Side-chain swaps in a nanobody against Pseudomonas Immunity protein 22

The target was Immunity protein 22 from Pseudomonas, or possibly one domain of it: MGLIKSVSIWVANTNWEESTLREVMNPAYSEDGDFLGSEFTNAFSLGFVDDDSIEADKVKLTKSLSEAIDGFSYDVDIFADIKQKNISSPIHEIDTLALVYDYKFSGAPLTNSIRHKQFFFLGNFEYRE

The starting nanobody, numbered sequentially along its chain, was: EVQLVESGGGLVQTGDSLRLSCAASGSLFSVRNMAWFRQAPGKQRELVARVARSGRTEYADFAKVRFTISRDTAKQTVYLQMSSLRPEDTAVYYCAVRNLFGTYWGQGTQVTVSS

The two are predicted to dock like this:
Amino acid sequence: MGLIKSVSIWVANTNWEESTLREVMNPAYSEDGDFLGSEFTNAFSLGFVDDDSIEADKVKLTKSLSEAIDGFSYDVDIFADIKQKNISSPIHEIDTLALVYDYKFSGAPLTNSIRHKQFFFLGNFEYRE
Amino acid sequence: EVQLVESGGGLVQTGDSLRLSCAASGSLFSVRNMAWFRQAPGKQRELVARVARSGRTEYADFAKVRFTISRDTAKQTVYLQMSSLRPEDTAVYYCAVRNLFGTYWGQGTQVTVSS
């Protein structure tokens, strides 16, 4: 029996280049090694998130959650849970995703702006490791 | 256009180890992940393991204990270390690379495990 874990997912329509997304997701650290966050983690007050727990990428612009999520880690489990929970996208078209694995976001705030583009929390979903 | 070259397959005996390699070349855009899939005769192609840009790994249930995926991001190369091989691991193993434009597949490398 594998372990059931949570992944938190955000969606956006940024029209950014991939390099812009990489800058937004890049964490900063103090001289003493303290985590200062990234623009993304700070926008949602996530606290410390291990770099290898985050997947964030541009996707081909789509109206479909299944197309948007396809190819991310545990995408089959995630989409099955999205369907079970009857979750719809909060935005018409998606070209950007951020996923934080082994994490359960509080849901507050549901949205925030990063470099003048709105990111929307889609939900917390289960996957089996 | 992305091109993938797998290597390291062959005929081995039950209990043996093999290491598969896959080098990606061509027009390499921002690569999201690299993966190994396999297809046994008469079966659907199935995920073996995947490694994301972040380094996060995902394994099929049958692979979790016996196989290890790794990547060299600088060389755009992915490896699959297979241990404790069994006859049911016999399949063509395919390298896959995912980017914004889709998934690209190698030609496959045959792994045959005899009893």

All structures and outcomes here were computed rather than measured, and real binding may differ.

With the first swap, glutamate 58 to phenylalanine in CDR2, the binder was predicted to hold the target far less firmly. Glu58 had rested against the target's Ser73 and Tyr74 and hydrogen-bonded to the Tyr74 backbone, despite the like charge of Asp75 nearby. Phenylalanine cannot make that bond, which may be why no reliable binding pose emerged.

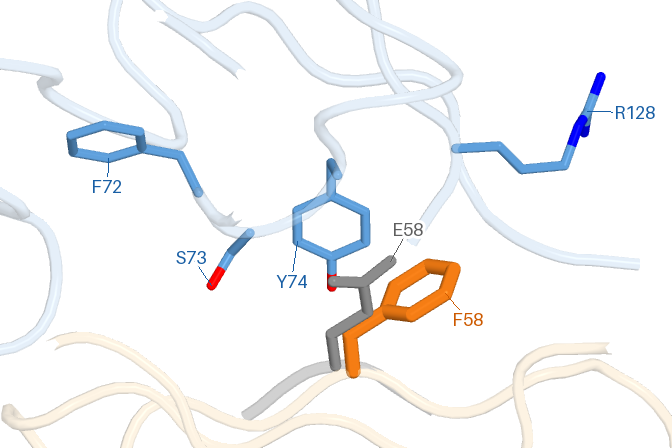
Glutamate 58 to phenylalanine near the target's Ser73 and Tyr74, with the old side chain gray, the new one orange and target residues blue. The close-ups each come from a single predicted structure, whose polar contacts are dashed; a bond that most other predictions lack is treated as absent in the text.

After arginine 32 in CDR1 was changed to lysine, the predicted affinity was lower. Arg32 had packed against the target's Asp57 and Phe72 and hydrogen-bonded to the backbones of Lys58 and Asp70. The lysine variant could not be placed with confidence, so positive charge alone was apparently not enough here.

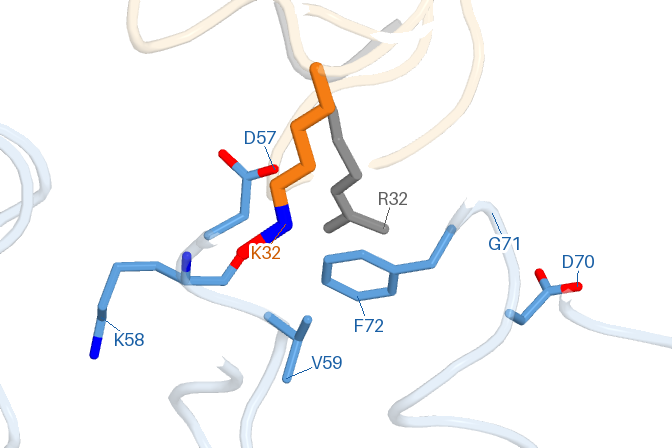
Arginine 32 to lysine beside the target's Asp57, Lys58, Asp70 and Phe72.

Carrying asparagine 33 to serine, also in CDR1, the nanobody was probably a much weaker binder than the parent sequence. Asn33 had hydrogen-bonded to the backbone of the target's Gly71. Serine can form such bonds too, but this variant had no dependable pose to show what went missing.

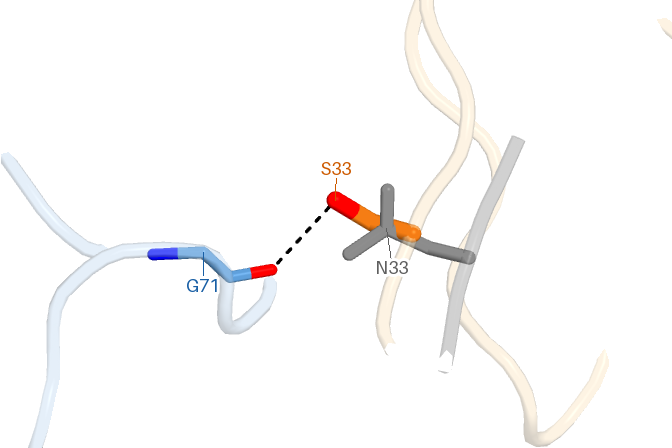
Asparagine 33 to serine next to the target's Gly71.

When arginine 50 in CDR2 became lysine, binding was expected to weaken sharply, and the pose became uncertain. Arg50 had made both a hydrogen bond to the target's Phe72 backbone and a salt bridge with Asp75. Lysine's single amino group may be unable to serve two partners as arginine's broad guanidinium group can.

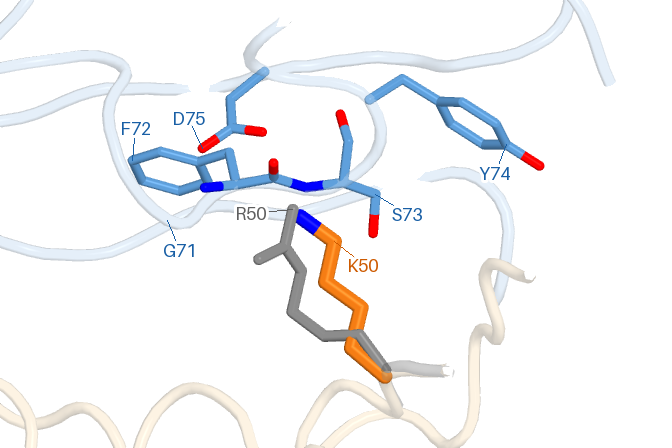
Arginine 50 to lysine, laid onto the earlier design's pose, near the target's Phe72 and Asp75.

The next trial assessed leucine 100 to tyrosine in CDR3, and the binder outperformed the parent sequence in the prediction. Leu100 had lain against the target's Val59 and Lys60. Tyrosine kept both contacts and added Lys58, plausibly because a broad ring covers more of the hydrocarbon portions of these residues. This variant became the parent sequence.

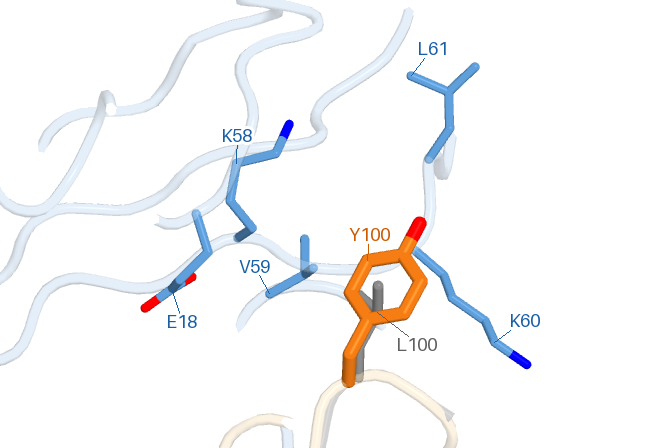
Leucine 100 to tyrosine alongside the target's Lys58, Val59 and Lys60.

With arginine 50 changed to histidine, the modelled grip on the target was far looser, and no trustworthy pose remained. Histidine is shorter than arginine and mostly uncharged at neutral pH, so it probably could not link the target's Phe72 backbone and Asp75.

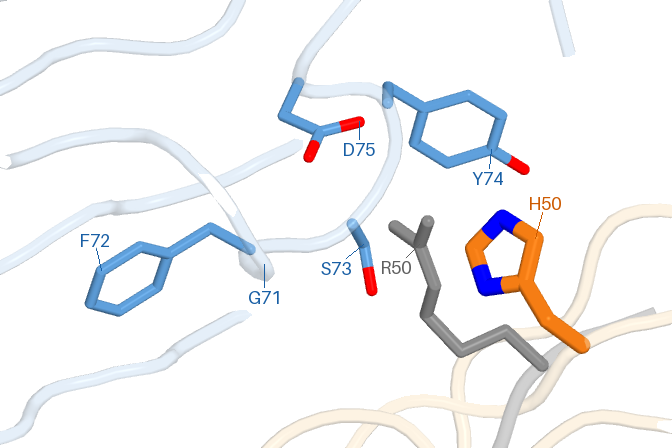
Arginine 50 to histidine near the target's Phe72 and Asp75.

After the swap of alanine 52 to histidine in CDR2, the computed affinity was much lower. Alanine's methyl group had sat against Glu55, on a strand of the target. The variant found no clear placement, suggesting too little room for a ring.

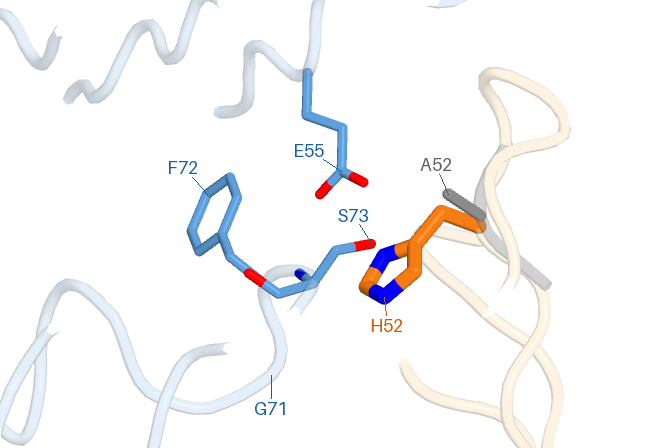
Alanine 52 to histidine facing the target's Glu55.

Carrying serine 54 to aspartate in CDR2, the design was predicted to be a far weaker binder, with no settled pose. In the parent sequence, Ser54 touched the target's Asp52. A new carboxylate would likely be repelled by this acidic stretch, which also includes Asp51 and Glu55.

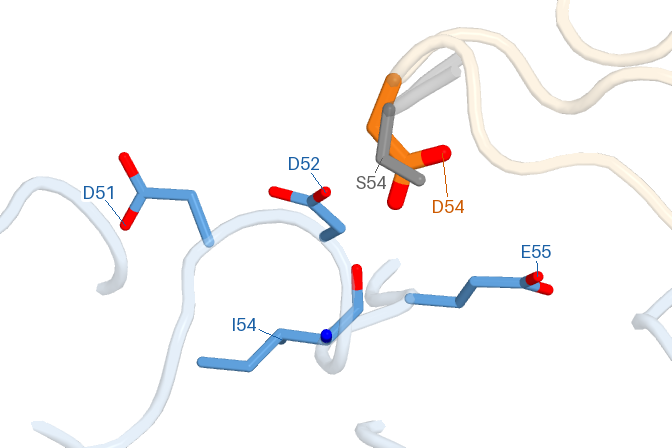
Serine 54 to aspartate, laid onto the earlier design's pose, near the target's Asp51, Asp52, Ile54 and Glu55.

When arginine 50 was replaced by phenylalanine, binding was expected to weaken greatly, again without a reliable pose. The ring offered neither a hydrogen-bond donor for the target's Phe72 backbone nor a charge for Asp75. Taken with lysine and histidine, this suggested that the site depended on arginine's combination of reach, charge and multiple donors.

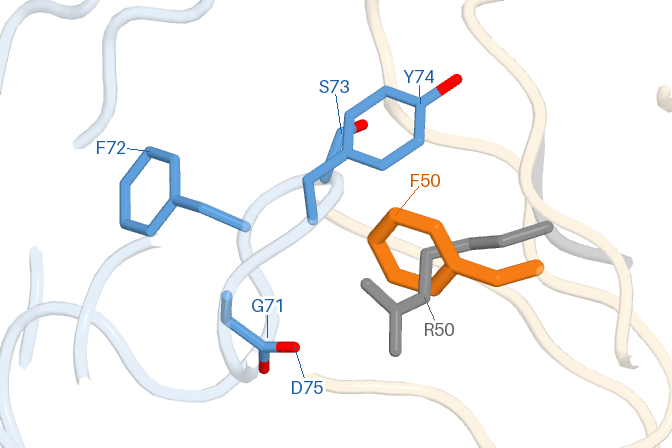
Arginine 50 to phenylalanine near the target's Phe72 and Asp75.

Assessed with phenylalanine 101 changed to leucine in CDR3, the binder was predicted to underperform the parent sequence. Phe101 had only grazed the target's Lys60, and leucine made no consistent contact. The binder's neighbouring Tyr100 also lost its packing on Lys60, so Phe101 may have helped to position it.

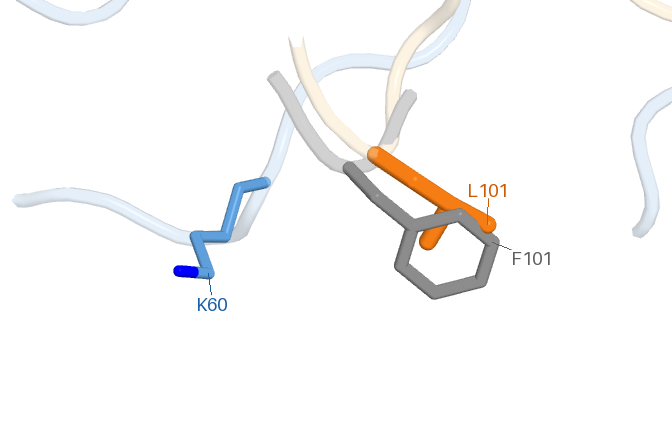
Phenylalanine 101 to leucine near the target's Lys60.

With serine 30 to histidine in CDR1, the binder held the target less firmly in the model. Ser30 had only brushed Glu18, on a target helix, whereas histidine both packed against it and formed a hydrogen bond. These added contacts did not explain the decline.

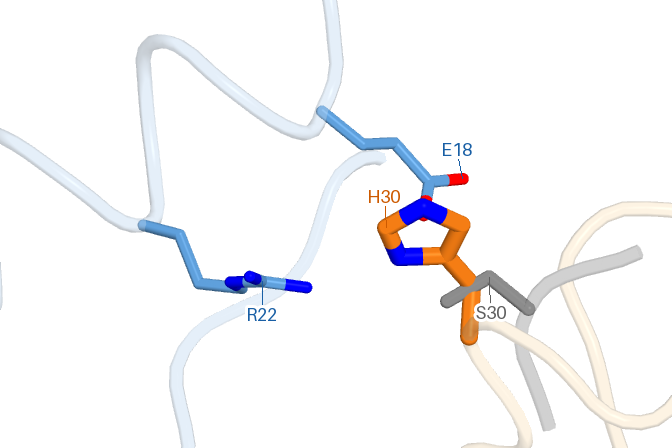
Serine 30 to histidine near the target's Glu18 and Arg22.

After arginine 32 was swapped for isoleucine, the predicted affinity was higher. Isoleucine kept the packing on the target's Asp57 and Phe72, while giving up the salt bridge to Asp57 and the hydrogen bond to the Lys58 backbone that arginine made in the parent sequence. Elsewhere, the binder's Arg50 gained a hydrogen bond to the target's Gly71 backbone, and Tyr100 gained a backbone-to-backbone bond with Lys60. The binder's Arg98 traded its packing and salt bridge with Asp70 for packing on Gly71. Unlike long, flexible lysine, a compact hydrophobic side chain may have let the surrounding loops settle more closely. The swap was carried forward with Tyr100.

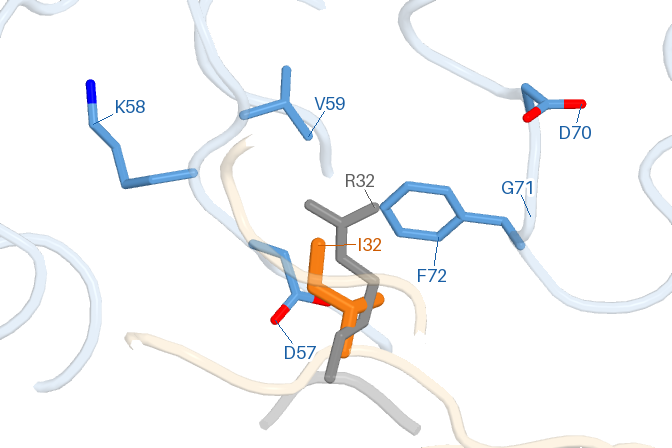
Arginine 32 to isoleucine beside the target's Asp57, Lys58 and Phe72.

Carrying serine 30 to asparagine, the nanobody was expected to be a much weaker binder. In the new parent sequence, Ser30 hydrogen-bonded to the target's Glu18. Asparagine merely rested against that residue, and the binder's Arg50 lost its bond to the Gly71 backbone.

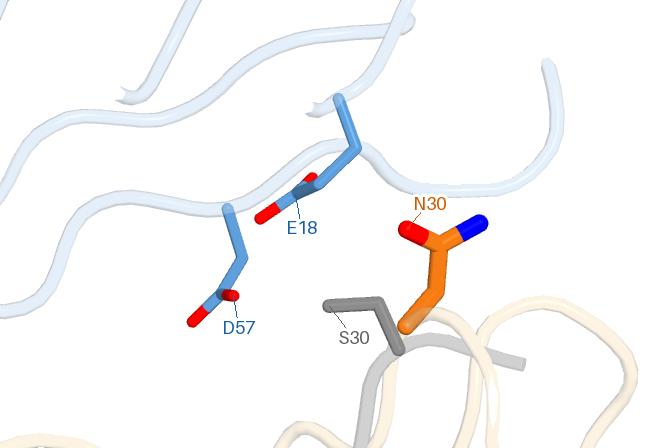
Serine 30 to asparagine near the target's Glu18 and Asp57.

When serine 30 became proline, predicted binding weakened markedly. Proline touched the target's Glu18 without a hydrogen bond, and the binder's Arg50 and Arg98 each lost a contact with Gly71. Since histidine had bonded to Glu18 and still fared worse, that bond could not be the whole explanation. Serine's small size or its effect on the loop's shape may also have mattered.

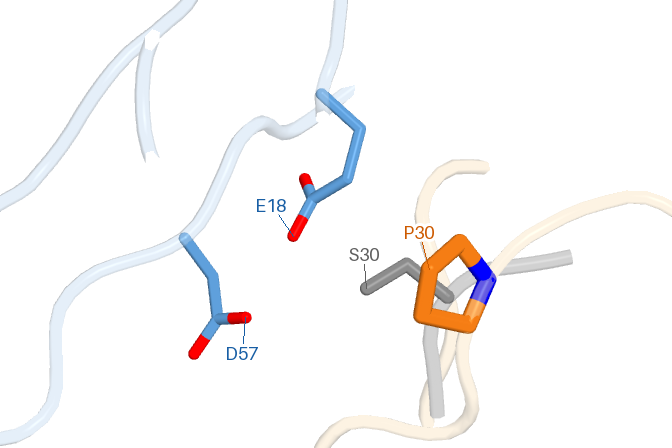
Serine 30 to proline near the target's Glu18 and Asp57.

Asparagine 33 to serine was then assessed again, and the binder far outperformed the parent sequence in the prediction. Serine kept the hydrogen bond to the target's Gly71 backbone, and the binder's Arg98 regained its packing on Asp70. The same swap had been strongly unfavorable before Tyr100 and Ile32 were present. One or both apparently provided a setting that suited the shorter side chain, although the small change in contacts hardly accounted for so large a gain. This variant became the parent sequence.

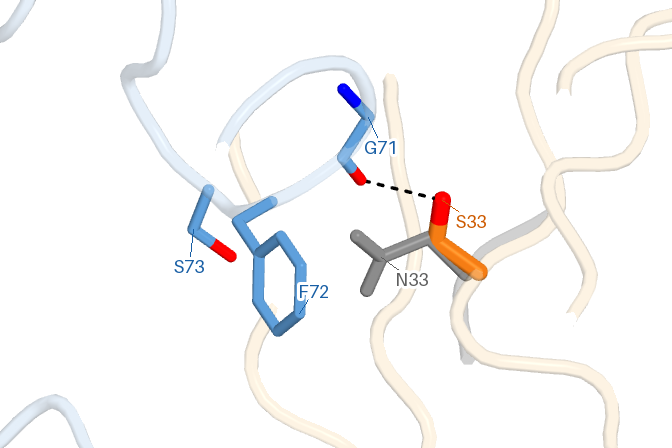
Asparagine 33 to serine near the target's Gly71, Phe72 and Ser73.

With arginine 56 to asparagine in CDR2, the binder was predicted to hold the target far less firmly, and its pose was unresolved. Arg56 had packed on the target's Tyr101, hydrogen-bonded to Tyr127 and formed a salt bridge with Glu129. Short, neutral asparagine probably could not span these strand residues.

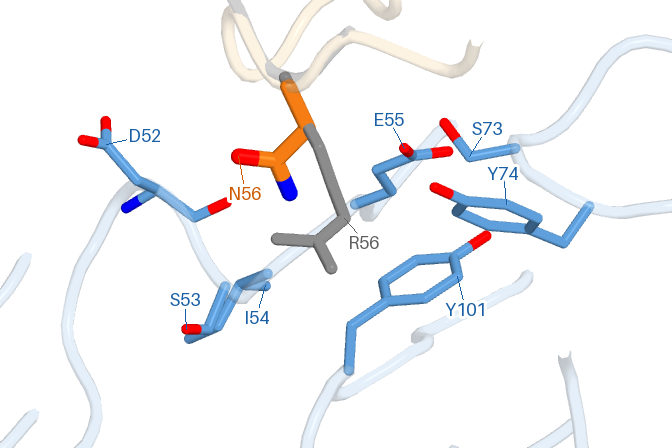
Arginine 56 to asparagine, laid onto the earlier design's pose, near the target's Glu55, Tyr74 and Tyr101.

The best design overall carried Ile32, Ser33 and Tyr100. It had a confidently modelled interface and was predicted to bind far better than the starting nanobody. Its sequence was: EVQLVESGGGLVQTGDSLRLSCAASGSLFSVISMAWFRQAPGKQRELVARVARSGRTEYADFAKVRFTISRDTAKQTVYLQMSSLRPEDTAVYYCAVRNYFGTYWGQGTQVTVSS

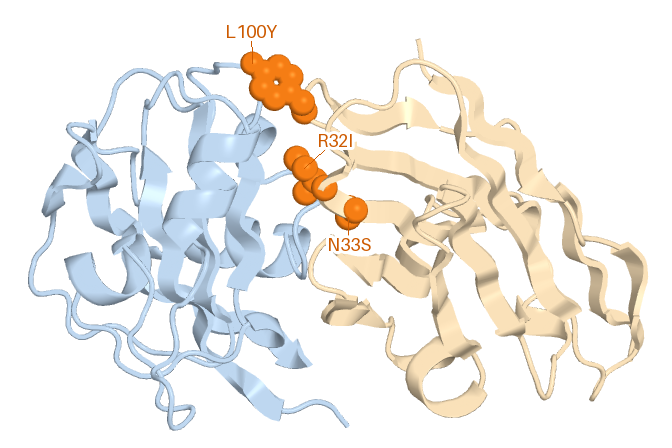
The final complex, with the target pale blue, the binder pale orange and the side chains that differ from the start as orange spheres.

For this target, the predictions favored polar side chains that bond to the backbone of the loop from Asp70 to Tyr74. On the binder, these were Arg50, which also paired with the target's Asp75, Glu58, and Ser33 once Ile32 and Tyr100 were in place. They also favored a long, positive Arg56 for the target's Tyr101, Tyr127 and Glu129. The binder's Arg53, Lys64, Arg98 and Thr103 added polar contacts but were never varied.

For packing, the predictions favored compact, hydrophobic isoleucine at binder position 32, against the target's Asp57 and Phe72, and tyrosine at 100, across Lys58 to Lys60, with phenylalanine beside it at 101. Binder positions 30 and 52 did best as small serine and alanine. The changes to avoid were extra bulk at those two sites, negative charge at 54, phenylalanine at 58, and replacing arginine at 50 or 56, even with similarly charged lysine in the case of 50.